# Refining a minibinder against a Rap1a immunity protein domain

The starting design is a 70-residue minibinder built around three helices. Its target is a Rap1a immunity protein domain-containing protein from Alcaligenaceae.

Target sequence: MKLFVPLLSLAALTAQPALAAEPWTGAFWNEQCAPGAGGEASLGCSSFVMGAIDGMRVQSMATKTPLPFCAPGNVSTGRTVELFRQRLASRPQDHGLPAVVILVNALGEAYPCKQ

Starting design: PMTFEEFYEEFRRRVSEFLENNDDDDDDDLRRLLESFQRRFRRQFGPDYAKYGYAYLGFLFGLLLPYLDN

A model of the two together, with the target as the first chain:
Amino acid sequence: MKLFVPLLSLAALTAQPALAAEPWTGAFWNEQCAPGAGGEASLGCSSFVMGAIDGMRVQSMATKTPLPFCAPGNVSTGRTVELFRQRLASRPQDHGLPAVVILVNALGEAYPCKQ
Amino acid sequence: PMTFEEFYEEFRRRVSEFLENNDDDDDDDLRRLLESFQRRFRRQFGPDYAKYGYAYLGFLFGLLLPYLDN
């Protein structure tokens, strides 16, 4: 029997379908990443995206599992944030999902890995 | 006082080492590591949370992505 530290975090992430925007949800980041959100919100959006990609890379390297996206090394943070924002705006049905899942799906669609 | 960049690099390093060892006899060890860094972050950088806390939070969620992805 394994009690999962990630499952405890995941359980917290699944409970809020629309009533309050928590920082783990797509709904929260749809607001933070919106074009008119202001400087502090825009900084938060960029910081979150940068951190999330960094965590994915560390996980991938540490466990020797490939990333589910294949972005060129010269892809800017600004471009990545734009992809995230566009997916958030175009898919309100996803706003109850973990934001990092929305982010990785945006990157996988924009930068699919070839055979 | 430690800068956020130094804190973030230490946090990233410690979590990476934990995962690379795959020496996870007890999931409580990972939880305690994360909770320790959460307390240190809140104590030292709480006033700057909006500026720096989201990078830390993003890292945590990116790290845990395999457990969140459906």

All structures and changes in binding described here are computed, not measured.

The binder's third helix makes most of the contacts. Its Tyr54, Phe59, Phe61 and Leu65 lie along a largely nonpolar target surface that includes Trp24, Phe28, Trp29, Phe48, Gly51, Gly55 and Val100. From the binder's first helix, Tyr8 and Arg12 make polar contacts with target Asp54. Each trial changes a binder residue in the working design, meaning the best design so far.

## Trial 1: A55M

Binder Ala55, in the third helix, rests against target Ser47. A55M is predicted to improve binding greatly.

Methionine keeps that contact, while binder Leu19 now meets target Gln59 and binder Asn70 meets target Val101. The longer, flexible side chain probably fills space that alanine leaves open. A55M enters the working design.

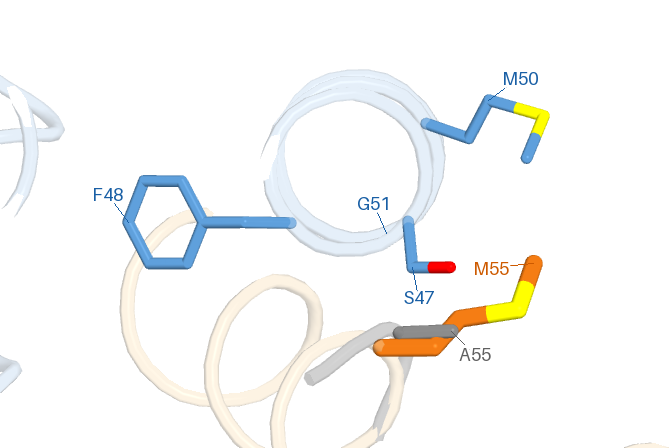
A55M near target Ser47, Phe48, Met50 and Gly51, with the old side chain gray, the new one orange and target residues blue. Throughout, dashed lines are the polar contacts of just the one model drawn; the discussion ignores those that don't recur across predictions.

## Trial 2: R12L

Binder Arg12 lies against target Asp54 and forms a salt bridge with it. Relative to the working design, R12L seems to disfavor complex formation in the model.

Leucine finds no lasting contact. Short and uncharged, it cannot pair with a carboxylate, and small gains elsewhere apparently do not compensate. Arg12 stays.

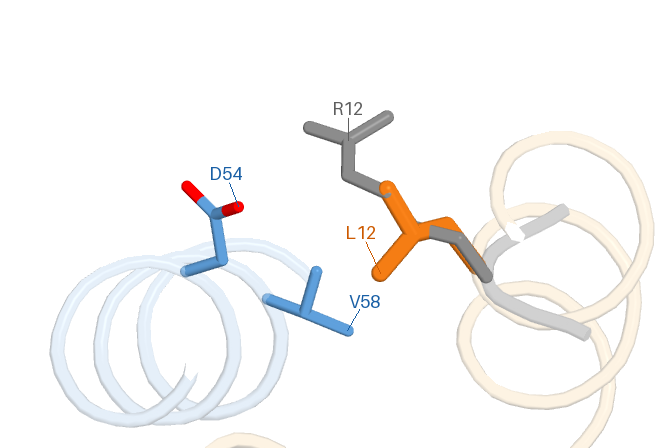
R12L beside target Asp54 and Val58.

## Trial 3: G58F

Binder Gly58, in the third helix, makes a backbone hydrogen bond with target Ala52. With G58F in place, the binder is expected to bind far worse.

The variant cannot be placed reliably on the target. Where backbones approach this closely, there is probably no room for a ring. Gly58 is kept.

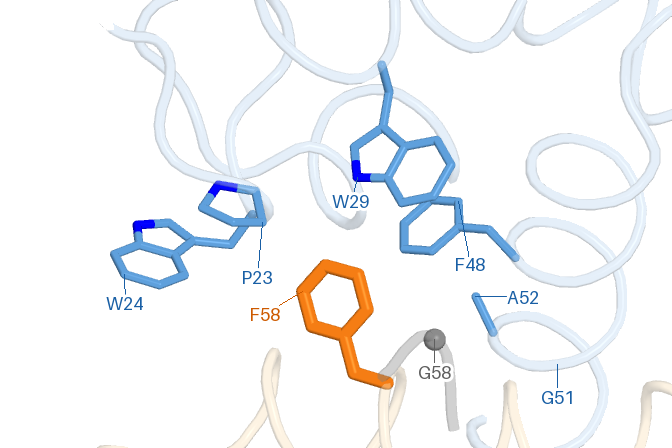
G58F among target Pro23, Trp24, Trp29, Phe48, Gly51 and Ala52.

## Trial 4: L64F

Binder Leu64 sits in the third helix without a consistent target contact. L64F is predicted to weaken binding.

Phenylalanine only grazes target Val5, and several contacts disappear, including binder Tyr54 against target Gly44. An aromatic ring here may disturb the seating of the helix. Leu64 remains.

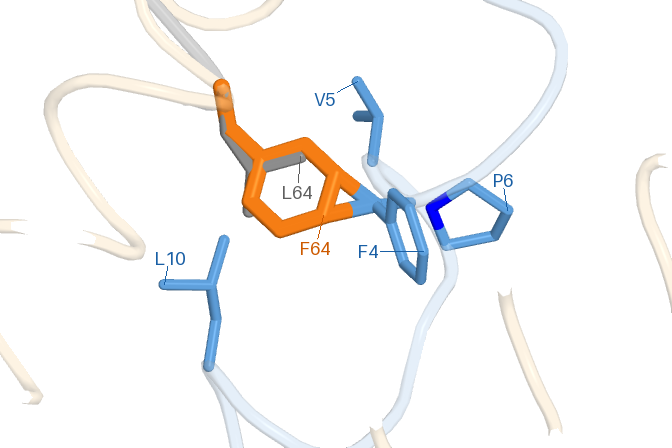
L64F near target Phe4, Val5, Pro6 and Leu10.

## Trial 5: L60F

Binder Leu60, in the same helix, also has no regular partner on the target. Compared with the working design, L60F seems to strongly disfavor the modelled complex.

No dependable binding arrangement emerges, so contacts cannot explain the result. The ring might crowd the binder's own helices. The substitution is dropped.

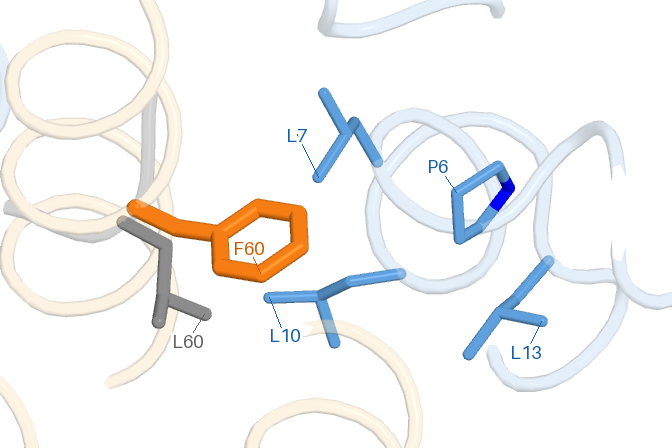
L60F near target Pro6, Leu7, Leu10 and Leu13.

## Trial 6: S16G

Binder Ser16, in the first helix, brushes target Val58 and Ala62. With S16G, the binder is expected to bind worse.

Glycine brushes the same residues, but the binder shifts and its Asn70 leaves target Val101. Glycine tends to destabilize helices, which could account for the movement. Ser16 is retained.

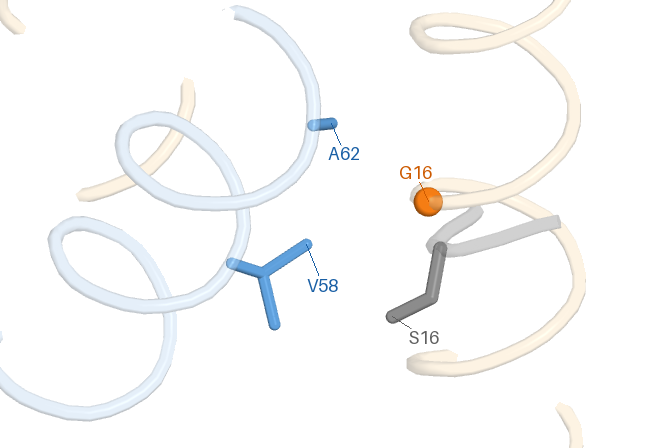
S16G opposite target Val58 and Ala62.

## Trial 7: Y54V

Binder Tyr54 nestles against target Phe28, Trp29 and Gly44. Y54V is predicted to weaken binding sharply.

The model no longer places the binder with confidence. Valine is probably too small to cover this aromatic patch, and its branched shape suits a helix less well. Tyr54 stays.

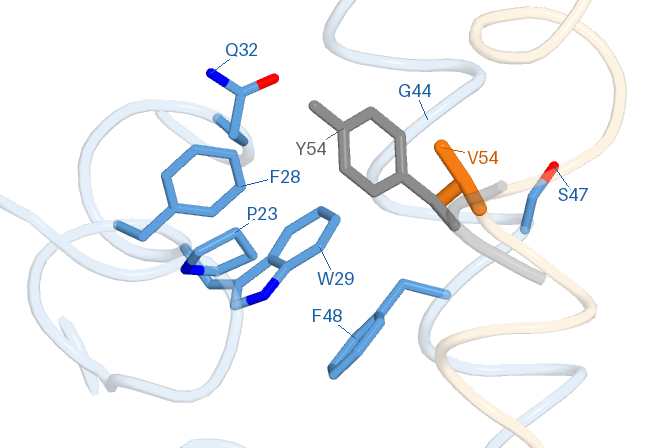
Y54V with target Pro23, Phe28, Trp29, Gln32, Gly44, Ser47 and Phe48.

## Trial 8: F59Q

Binder Phe59 covers target Gly51, Asp54, Gly55 and Val58, and its backbone hydrogen-bonds to that of Gly51. Relative to the working design, F59Q seems to strongly disfavor complex formation in the model.

The binder's position becomes uncertain. The target's glycines leave a flat stretch of helix that likely suits a broad ring, which glutamine lacks. Phe59 is kept.

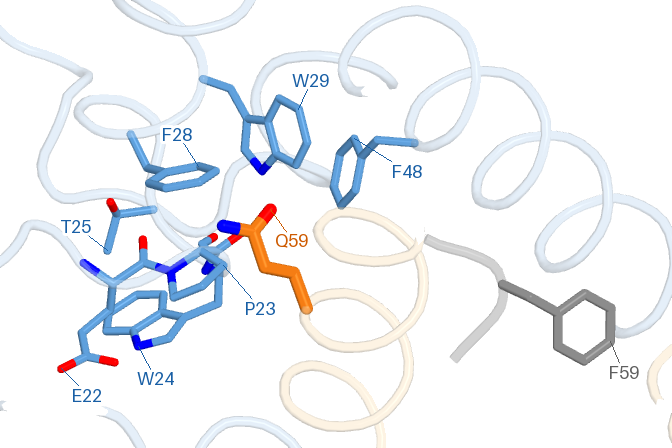
F59Q laid onto the earlier design's pose, with target Glu22, Pro23, Trp24, Thr25, Phe28, Trp29 and Phe48.

## Trial 9: L64Y

Binder Leu64, which makes no sustained target contact, now becomes tyrosine. With L64Y in place, the binder is expected to bind far worse.

No trustworthy complex is obtained. As with phenylalanine, the ring may fit poorly, and burying a hydroxyl could add to the cost. Leu64 again remains.

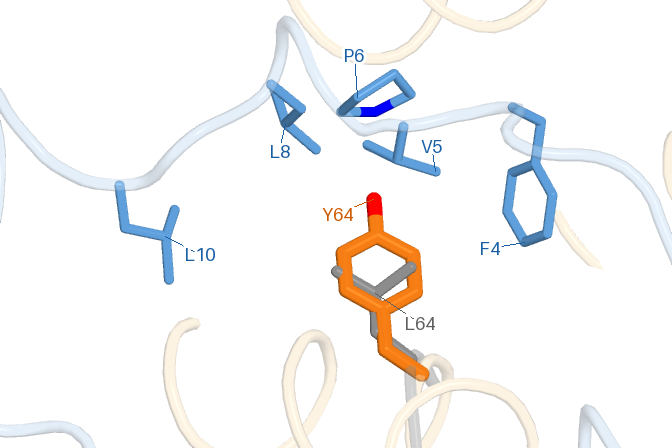
L64Y near target Phe4, Val5, Pro6, Leu8 and Leu10.

## Trial 10: R31M

Binder Arg31, in the second helix, has no stable contact with the target. R31M is predicted to improve binding greatly.

Methionine itself only skims target Ser9. However, binder Met55 now reaches target Met50, and binder Tyr67 meets target Leu3. Binder Arg12 loses its packing on target Asp54 but keeps the salt bridge, and binder Asn70 leaves target Val101. Removing a charge beside the target's greasy N-terminal segment may let the two settle together. The working design becomes A55M/R31M.

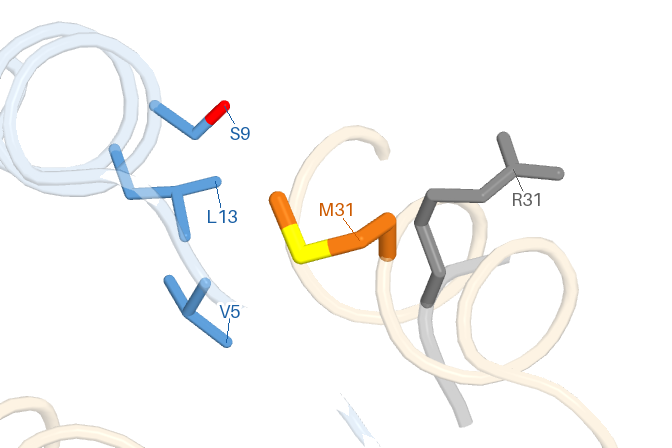
R31M near target Val5, Ser9 and Leu13.

## Trial 11: F41Y

Binder Phe41, in the second helix, does not consistently touch the target. Against the updated working design, F41Y seems to strongly disfavor the modelled complex.

Tyrosine does not engage the target either. Binder Leu68 gains target Val101, but binder Arg12 and Tyr67 lose target Val58 and Leu3, respectively. The added hydroxyl may upset the binder's internal packing. Phe41 stays.

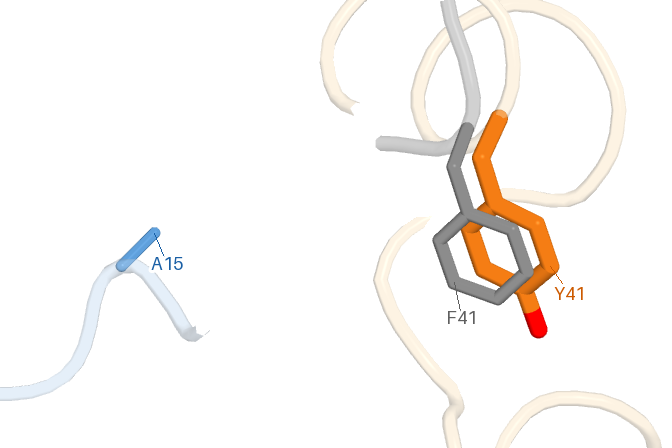
F41Y near target Ala15.

## Trial 12: F59V

Valine replaces binder Phe59, whose ring lies over target Gly51, Asp54, Gly55 and Val58. With F59V, the binder is expected to bind far worse.

As with glutamine, no reliable placement results. Nonpolar character alone appears insufficient, pointing to the ring's size and flatness. Phe59 is retained.

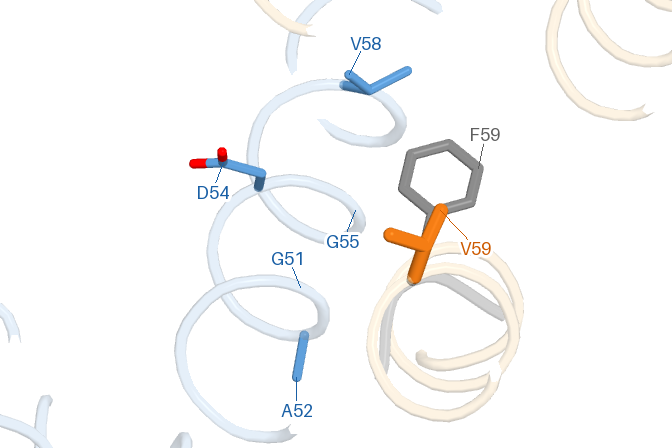
F59V over target Gly51, Ala52, Asp54, Gly55 and Val58.

## Trial 13: L34Y

Binder Leu34 is a second-helix residue with no persistent target contact. L34Y is predicted to weaken binding substantially.

Tyrosine adds no contact, while binder Gln38 loses target Leu13 and binder Phe61 loses target Leu10. A larger, more polar side chain may displace the target's N-terminal helix. The substitution is set aside.

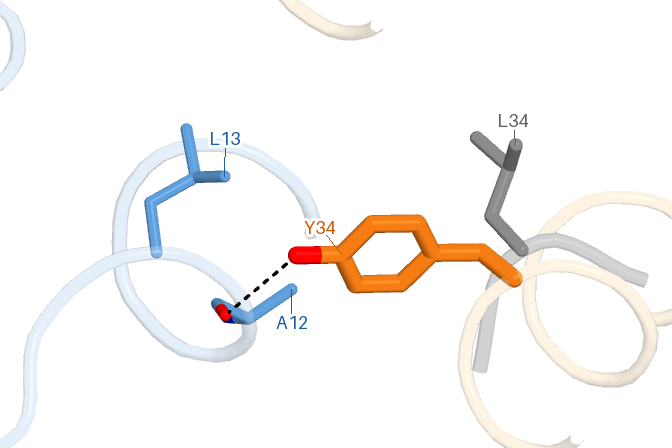
L34Y near target Ala12 and Leu13.

## Trial 14: D69L

Binder Asp69, in the C-terminal loop, has no fixed partner on the target. Relative to the working design, D69L seems to strongly disfavor complex formation in the model.

Leucine does reach target Val101. Yet binder Met55 loses target Met50, binder Phe61 loses target Phe48, and the backbone bond from binder Gly58 to target Ala52 disappears. The new peripheral contact may pull the third helix out of position. Asp69 stays.

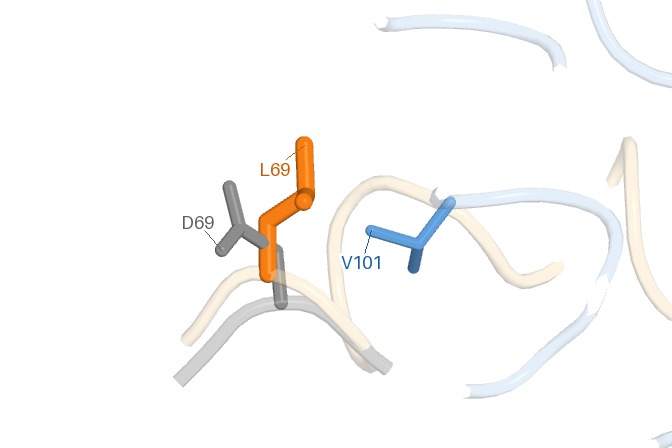
D69L beside target Val101.

## Trial 15: Q38D

Binder Gln38, in the second helix, leans on target Leu13. With Q38D in place, the binder is expected to bind far worse.

Aspartate loses that contact, and binder Phe61 parts from target Leu10. A short, charged side chain is probably a poor neighbor for these leucines. Gln38 is kept.

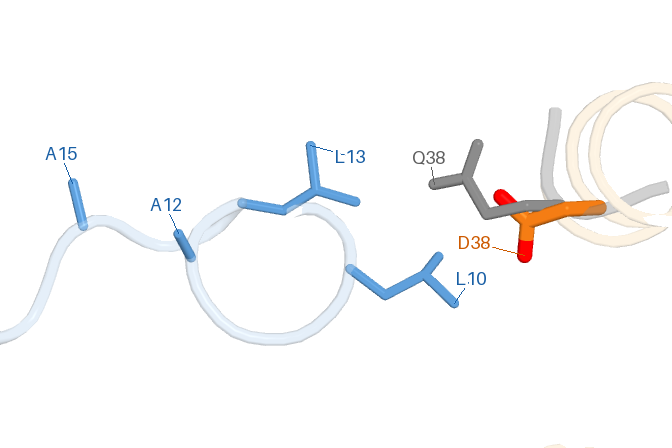
Q38D with target Leu10, Ala12, Leu13 and Ala15.

## Trial 16: L34K

Binder Leu34, without a lasting target contact of its own, now becomes lysine. L34K is predicted to weaken binding severely.

The complex cannot be modelled with confidence. Together with the tyrosine result, this suggests that the position needs a compact nonpolar side chain, perhaps to support the binder's fold. Leu34 remains.

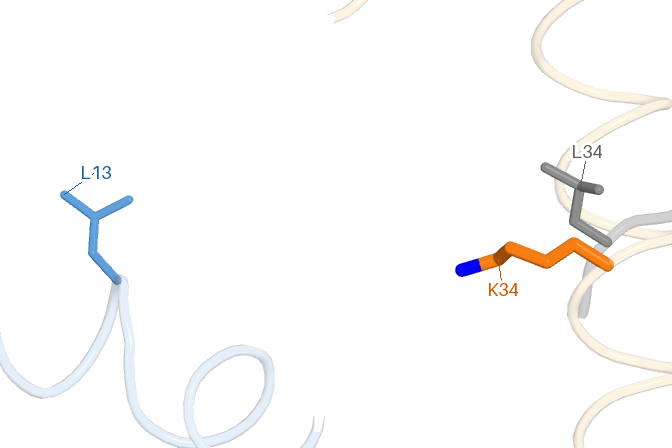
L34K near target Leu13.

## Trial 17: L30M

Binder Leu30, in the second helix, lightly touches target Leu3. Compared with the working design, L30M seems to strongly disfavor the modelled complex.

Methionine loses that touch, and binder Arg12 trades its packing on target Val58 for target Asp54. These small changes do not explain so large an effect. Leu30 stays.

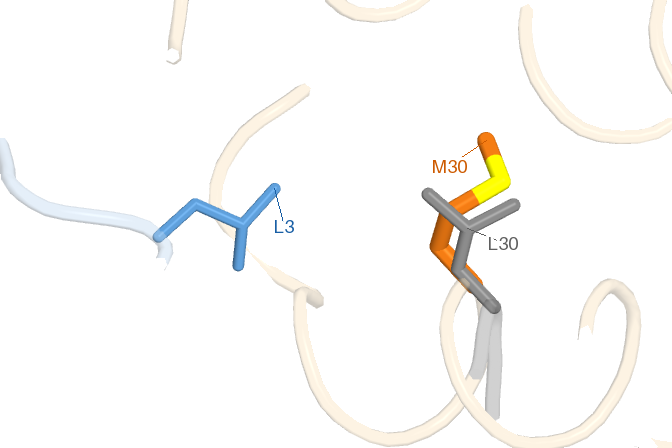
L30M beside target Leu3.

## Trial 18: R12Q

Binder Arg12 forms its salt bridge with target Asp54 and rests on target Val58. With R12Q, the binder is expected to bind far worse.

Glutamine only grazes those residues. Binder Gly58 loses its backbone bond to target Ala52, and binder Phe61 loses target Leu10 and Phe48. Neither leucine nor glutamine replaces arginine, suggesting that its charge and reach matter. Arg12 is retained.

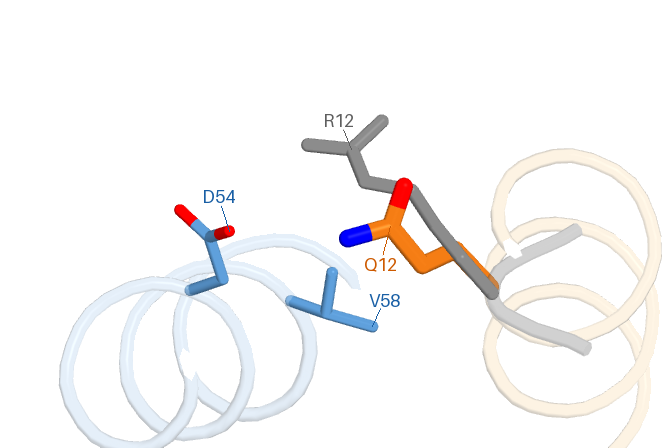
R12Q beside target Asp54 and Val58.

## What the target wants

The best design overall is A55M/R31M. It has a confidently modelled interface and is predicted to bind far better than the starting design.

Final design: PMTFEEFYEEFRRRVSEFLENNDDDDDDDLMRLLESFQRRFRRQFGPDYAKYGYMYLGFLFGLLLPYLDN

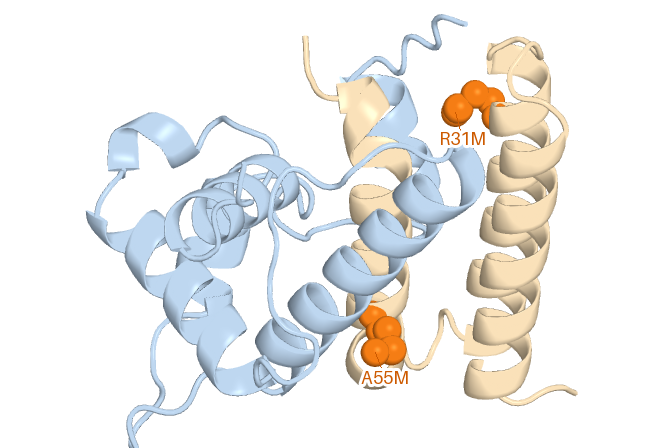
The whole final complex, with the target pale blue, the binder pale orange and side chains that differ from the start as orange spheres.

The predictions favor a third helix that lies close against the target. It needs a large aromatic at binder position 54 for target Phe28 and Trp29, glycine at 58 where the backbones meet, and phenylalanine at 59 over target Gly51 and Gly55. Methionine at binder position 55 is preferred to alanine beside target Ser47 and Met50. Binder Phe61 and Leu65 also make broad nonpolar contacts, though neither was varied.

Around this center, the predictions favor binder Arg12 paired with target Asp54, and uncharged binder Met31 and Gln38 facing the target's N-terminal helix. They disfavor rings at binder positions 58, 60 and 64, glycine at 16, and a nonpolar replacement for Asp69 that gains an edge contact while central ones are lost. Binder Leu30, Leu34 and Phe41 are best left alone, since the substitutions tried there carry large predicted costs even though these residues hardly touch the target.